User: The target is acyl-coenzyme A thioesterase THEM4.

Target sequence: MNKKFHKNCFVCGKHSKNGLKLNFILHNNNTLSGEFKISKDYQGYDGILHGGIITAILDSSMIHLFYMKDGIELKTAKLNMRFIKPVPVEEPITIKAVACSDIRHFYKAKSRIICCDTIFAEAEGYFRK

Starting nanobody: EVQLVESGGGLVQTGDSLRLSCAASGSISGINNMAWFRQAPGKQRELVARVYSDGETYYADFAKVRFTISRDTAKQTVYLQMSSLRPEDTAVYYCAVQQGNTLYWGQGTQVTVSS

In silico complex, binder last:
Amino acid sequence: MNKKFHKNCFVCGKHSKNGLKLNFILHNNNTLSGEFKISKDYQGYDGILHGGIITAILDSSMIHLFYMKDGIELKTAKLNMRFIKPVPVEEPITIKAVACSDIRHFYKAKSRIICCDTIFAEAEGYFRK
Amino acid sequence: EVQLVESGGGLVQTGDSLRLSCAASGSISGINNMAWFRQAPGKQRELVARVYSDGETYYADFAKVRFTISRDTAKQTVYLQMSSLRPEDTAVYYCAVQQGNTLYWGQGTQVTVSS
């Protein structure tokens, strides 16, 4: 059963040449987090992390949450994104994902980018097998 | 890479106790948590219990009273003490270890609880 989960993933894969190589840690069997400093190579506007990269990071955090929590590999069905403040590159940020109650045929989670103790972006995701 | 070997499964009677062991070897630095999952015939795999590197534990509701997870950090071995076993506990029990973004799995050990 030792599959190479997401080894080549753009966000978390150790073997992705140009990937972000983010590592997430499970807490309390319901919360997954990581602290990172994202290179300016992933900026959109000067000094500001690209919105597409934010989306990829939050999506990956929720996928990993269910993988680490429940041992299941899910696919994203729907993402609702909110971009609240411009996320800085080259500064420490925290990503935090939390599992929610399941809805019908979906696993549901929320994830946030936190910087300076303030929420800068958040996602609500719906996932299926 | 982490290799996991479970042991301690077997056939027991309702009400018996059983202790499972899982030894981790290979590149074992940076393990965040170790866990036991189980899968009964025709059912989805489910978490039983987890222990973190700081000693904190988590148990599924069905396991809170009857099962105890523990870890020998020096040996990087995780144990599952199961007591008051019931036929519903019949399953293959899998050890799992989180290291970075990877969840490593053992091959499983069969636990069968007869009526």

Advisor: All structures and mutation effects here are inferred from computational predictions, not measured.

User: Binder Y52, in CDR2, touches target H27 and hydrogen-bonds to the N29 backbone. Is Y52F worth synthesizing for tighter binding?

Advisor: Yes, likely worth it: predicted binding improves. The hydrogen bond goes, but the ring lies against target L26, H27 and N28, perhaps fitting better without its hydroxyl. This mutant becomes the parent sequence.

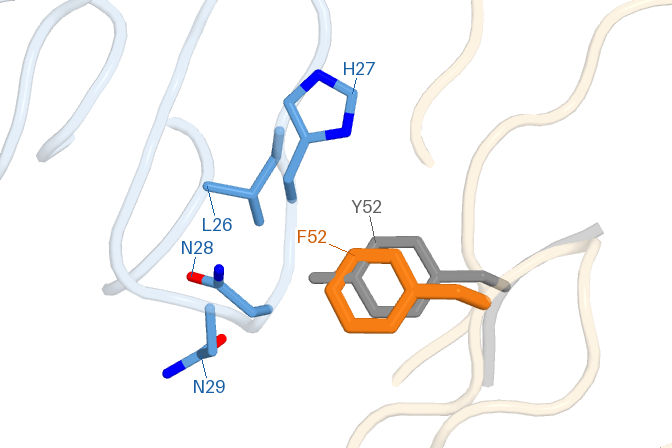
Y52F beside target L26, H27, N28 and N29, with the old side chain gray, the new one orange and target residues blue. The close-ups each come from a single predicted structure, whose polar contacts are dashed; the text follows the consensus of the predictions, so the two can differ.

User: Binder Y58 touches target N29, and binder L103 touches target Y67. Binder N101 hydrogen-bonds to target N23 and the C12, L22 and F24 backbones. Up, down or flat for Y58V, N101S and L103I together?

Advisor: Down, by prediction. V58 and I103 keep their target partners, I103 adding M68, but S101 loses the bonds to target C12 and L22. Serine may be too short, though its effect isn't isolated.

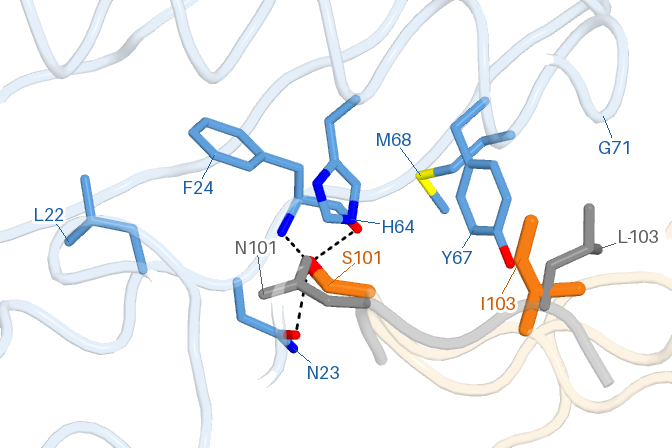
N101S and L103I near target L22, N23, F24 and Y67.

User: Binder E56 has no steady contact, and T102 only grazes target M68. Rate E56N with T102E: helps, hurts or neutral?

Advisor: Neutral in the model, so the parent sequence stays. N56 reaches target N28, while E102 meets target K4 and F5, bonding to the F5 backbone. Lost hydrogen bonds from binder R50 and Q98 may offset these gains.

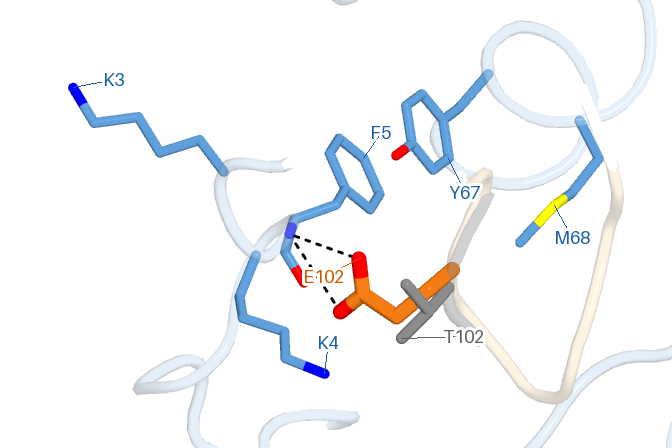
T102E near target K4, F5 and M68.

User: Binder F52 rests against target L26, H27 and N28. What's the likely effect of F52W?

Advisor: Likely no real change. Tryptophan keeps those contacts, adds target N29 and bonds to the L26 backbone. The smaller ring apparently suffices, and F52 stays.

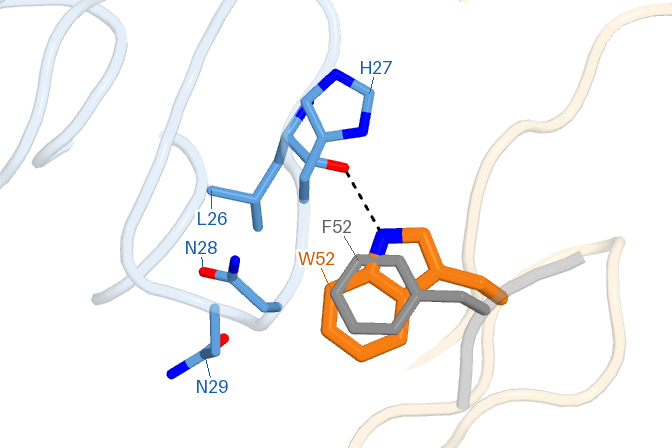
F52W beside target L26, H27, N28 and N29.

User: Binder R50, in CDR2, touches target L26 and K69 and hydrogen-bonds to N29 and the M68 and K69 backbones. What's your verdict on R50K?

Advisor: Unfavourable; predicted binding goes down. Lysine keeps the hydrogen bonds but stops packing against target L26 and K69. Arginine's broad, flat tip probably matters beyond its charge.

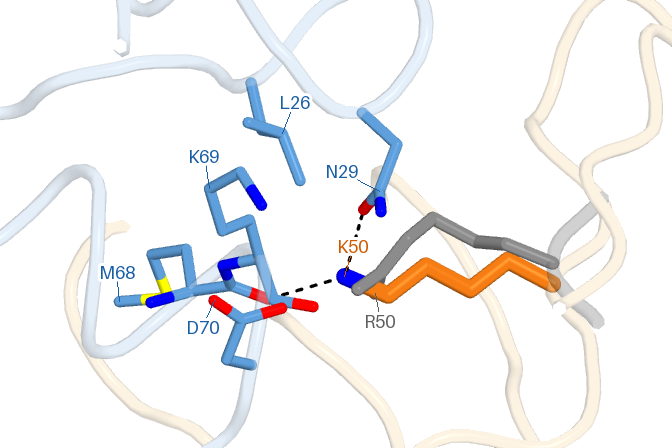
R50K among target L26, N29, M68 and K69.

User: Neither I31 nor E56 of the binder steadily touches the target. Would I31N with E56N be worth keeping?

Advisor: No, modelled binding declines. Neither asparagine finds a steady partner, although binder N33 and F52 gain contacts. The contacts don't explain this loss.

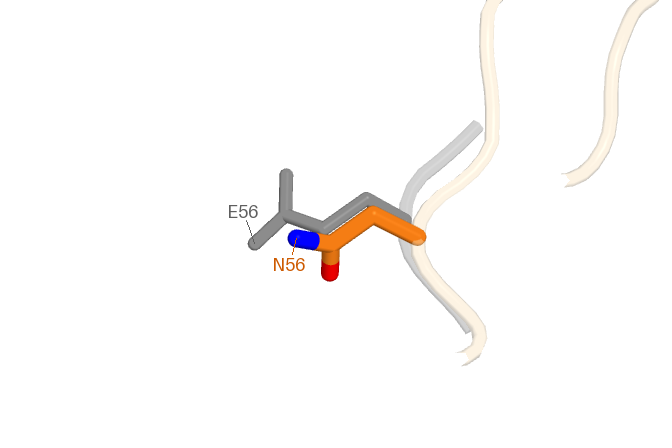
E56N, with no target residue close enough to draw.

User: Is F52S worth synthesizing, replacing the binder's ring against target L26, H27 and N28?

Advisor: No, it is expected to bind worse. Serine only brushes target N28, and binder R50 loses its bonds to the target's M68 and K69 backbones. The ring may both cover this patch and steady its neighbour.

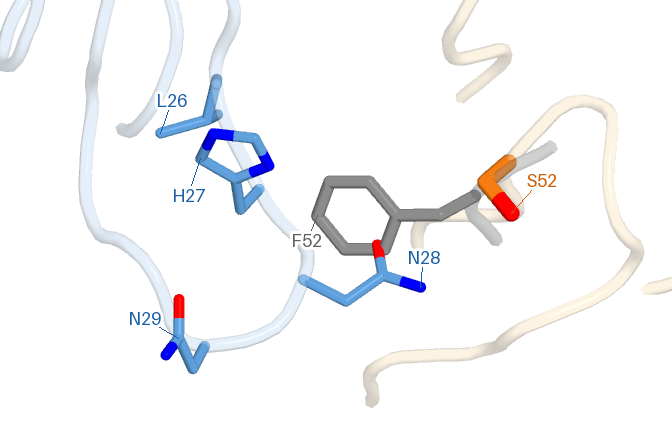
F52S beside target L26, H27, N28 and N29.

User: Binder N32 skims target I25 and L26, F52 covers target L26 to N28, and Y58 meets target N29. Up, down or flat for N32M, F52V and Y58L?

Advisor: Sharply down in the prediction. M32 settles against target I25, but V52 keeps only target N28, and L58 hardly reaches target N30. Removing both aromatic rings plausibly drives the loss, though the mutations aren't separated.

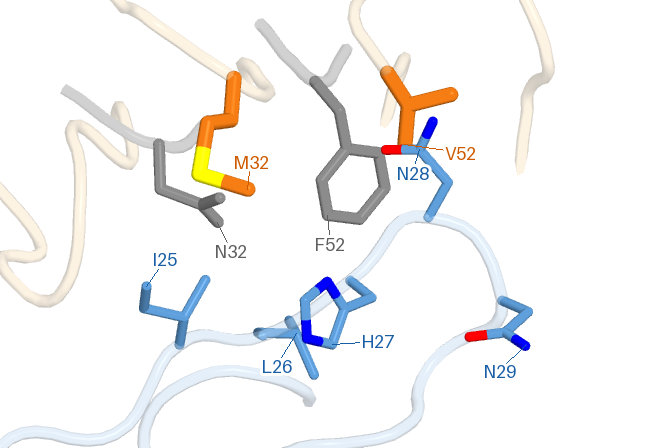
F52V and N32M along target I25 to N29.

User: Binder N33, in CDR1, lightly touches target L26. How do you rate N33H?

Advisor: It hurts predicted binding. Histidine makes fuller contact with target L26, so the contacts don't explain the decline. It may bury polar atoms without a partner.

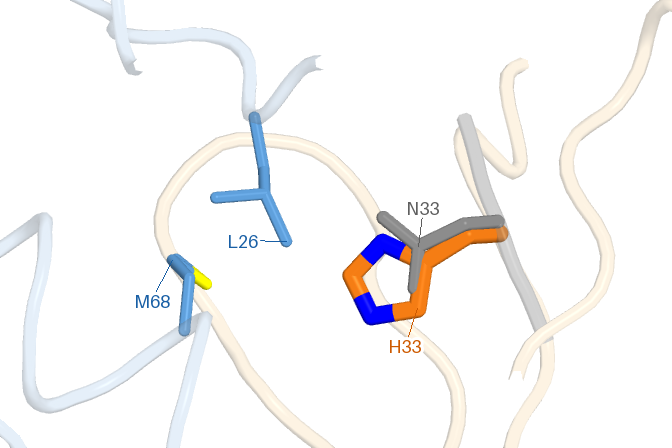
N33H near target L26 and M68.

User: Binder N32 grazes target I25 and L26, Y58 touches target N29, and T102 brushes target M68. What's the likely effect of N32V, Y58S and T102G?

Advisor: A large predicted loss in binding. V32 packs against target I25 and the others keep their contacts, leaving the cause unclear. Losing the ring or loosening CDR3 with glycine could contribute.

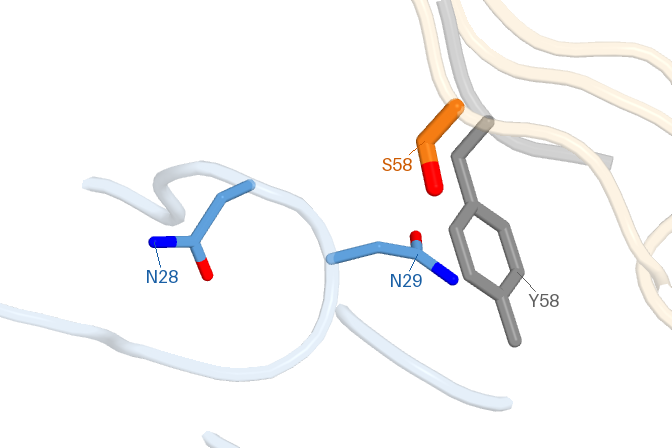
Y58S near target N28 and N29.

User: What verdict would you give Y58L alone, replacing the binder tyrosine against target N29?

Advisor: Unfavourable; computed binding falls. Leucine only skims target N28 and N30, and binder R50 loses its bond to target N29. Tyrosine's reach and polar tip may better suit this asparagine-rich stretch.

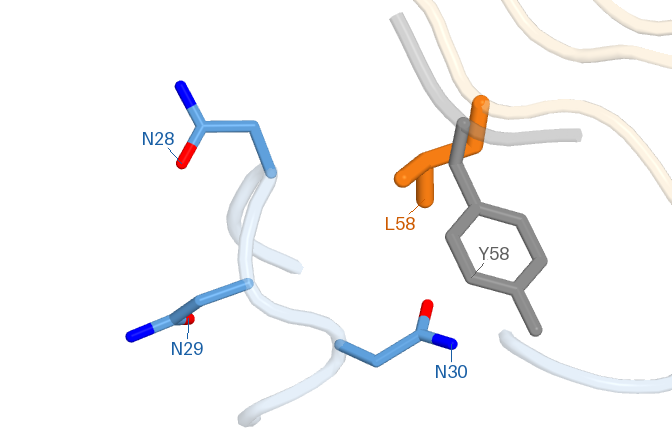
Y58L near target N28, N29 and N30.

User: Binder N32 brushes target I25 and L26, N101 bonds to target C12, L22, N23 and F24, and L103 touches target Y67. Would N32Q, N101T and L103I be worth keeping?

Advisor: No, binding is predicted to decline. Q32 makes only faint contact and I103 stays on target Y67. T101 touches target N23, H64 and M68 but makes no hydrogen bonds to the target. As with serine, the missing amide is a plausible cause.

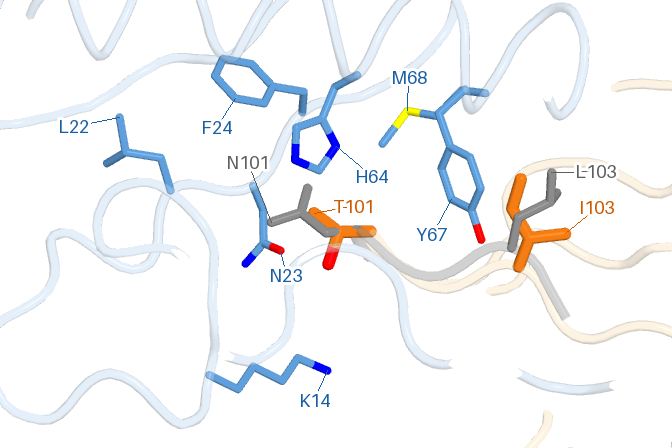
N101T and L103I near target N23, H64, Y67 and M68.

User: Binder N33 has just a glancing contact with target L26. Is N33K worth synthesizing?

Advisor: No, it is predicted to bind far worse. The model cannot place this mutant reliably, so there are no contacts to interpret. A charge beside hydrophobic target L26 might be costly.

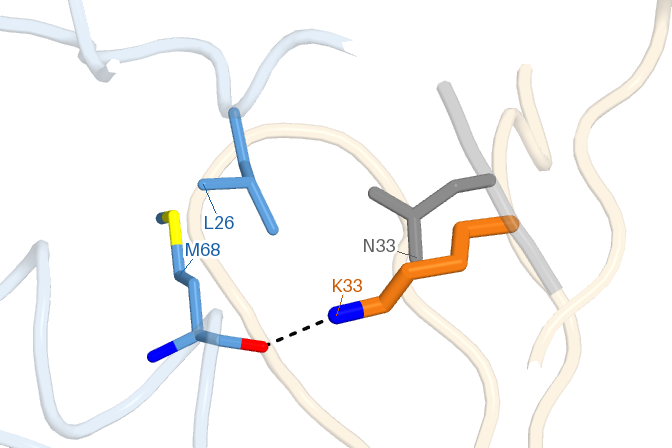
N33K with target L26 and M68.

User: Binder N33 grazes target L26, T102 grazes target M68, and binder Y104 has no steady partner. Up, down or flat for N33Y, T102E and Y104D?

Advisor: Up, by prediction, making this mutant the parent sequence. Y33 lies against target L26 and bonds to the M68 backbone. E102 meets target K4 and F5, bonding to the F5 backbone, while D104 makes no steady contact. Tyrosine may span a gap that histidine cannot, and T102E is neutral alongside E56N, but no mutation earns sole credit.

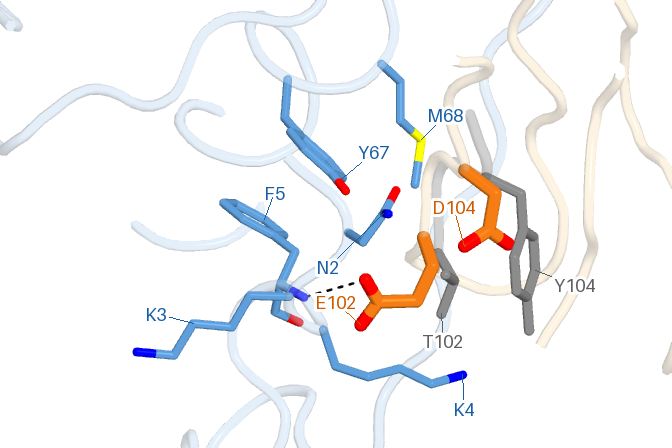
T102E and Y104D near target N2, K3, K4 and F5.

User: Binder I31 lacks steady contact, while L103 touches target Y67 and bonds to it through its own backbone. Rate I31N with L103I.

Advisor: The pair helps predicted binding and joins the parent sequence. N31 now touches target I25, and I103 keeps both interactions with target Y67. Each mutation also appears in poorer mutants, so the benefit may depend on the surrounding sequence.

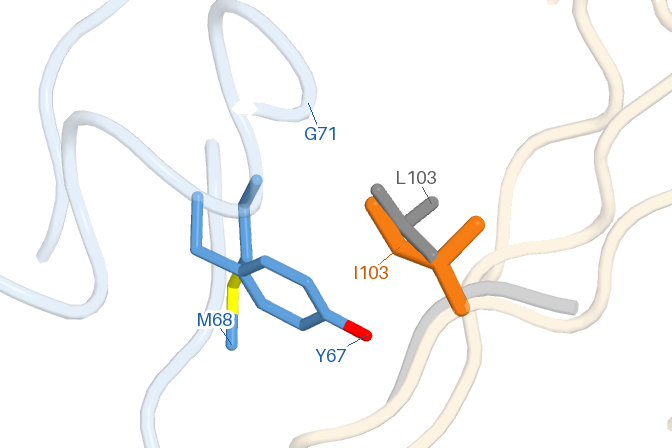
L103I beside target Y67, M68 and G71.

User: Binder R50 now touches target L26 and bonds to N30 and the K69 backbone. What's the likely effect of R50Q?

Advisor: A large loss in expected binding. Glutamine keeps the bond to target K69 and trades N30 for N29, but leaves L26, while binder F52 loses target H27. As with lysine, arginine's packing seems hard to replace.

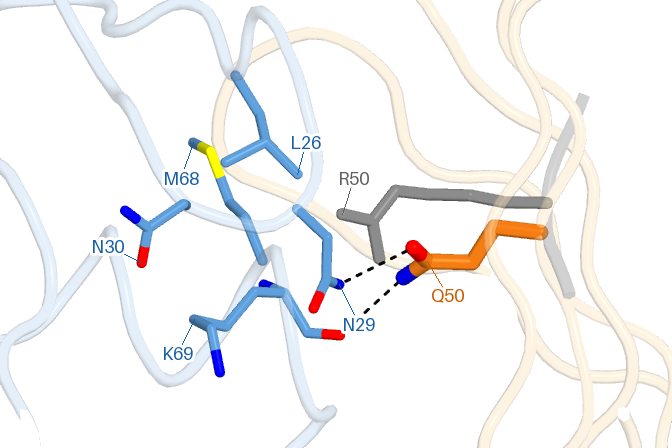
R50Q among target L26, N29, N30 and K69.

User: Which design comes out best?

Advisor: The mutant carrying I31N, N33Y, Y52F, T102E, L103I and Y104D. It has a confidently modelled interface and is predicted to bind far better than the start.

Final sequence: EVQLVESGGGLVQTGDSLRLSCAASGSISGNNYMAWFRQAPGKQRELVARVFSDGETYYADFAKVRFTISRDTAKQTVYLQMSSLRPEDTAVYYCAVQQGNEIDWGQGTQVTVSS

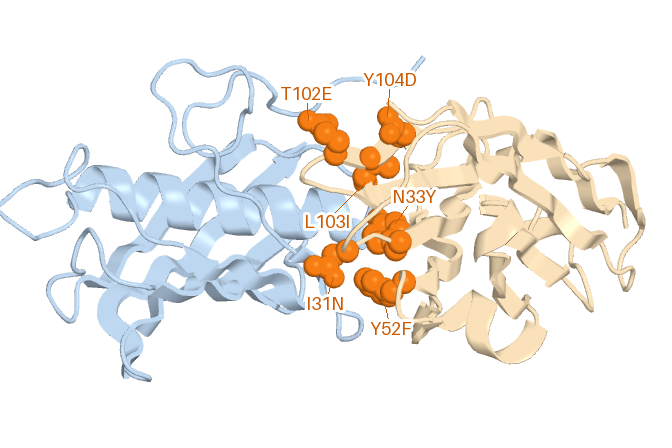
The final complex, with the target pale blue, the binder pale orange and side chains that differ from the start as orange spheres.

User: What does this target want from a binder?

Advisor: The predictions favour aromatic rings and arginine around target L26 to N30. That means phenylalanine or tryptophan at binder position 52, tyrosine at 58, and arginine at 50 linking target L26 to the K69 backbone. In CDR3, they favour asparagine at 101, whose amide can bond to the target backbone at C12, L22 and F24, though that evidence comes from combined mutations.

Binder Y33, bridging target L26 and M68, is favoured together with binder D104 and E102, the latter against target F5. In that background, so is the pair of N31 on target I25 and I103 on target Y67.

The predictions argue against small or aliphatic side chains at binder positions 52 and 58, lysine or glutamine at 50, serine or threonine at 101, and histidine or especially lysine at 33. Extra contacts alone do not reliably improve predicted binding.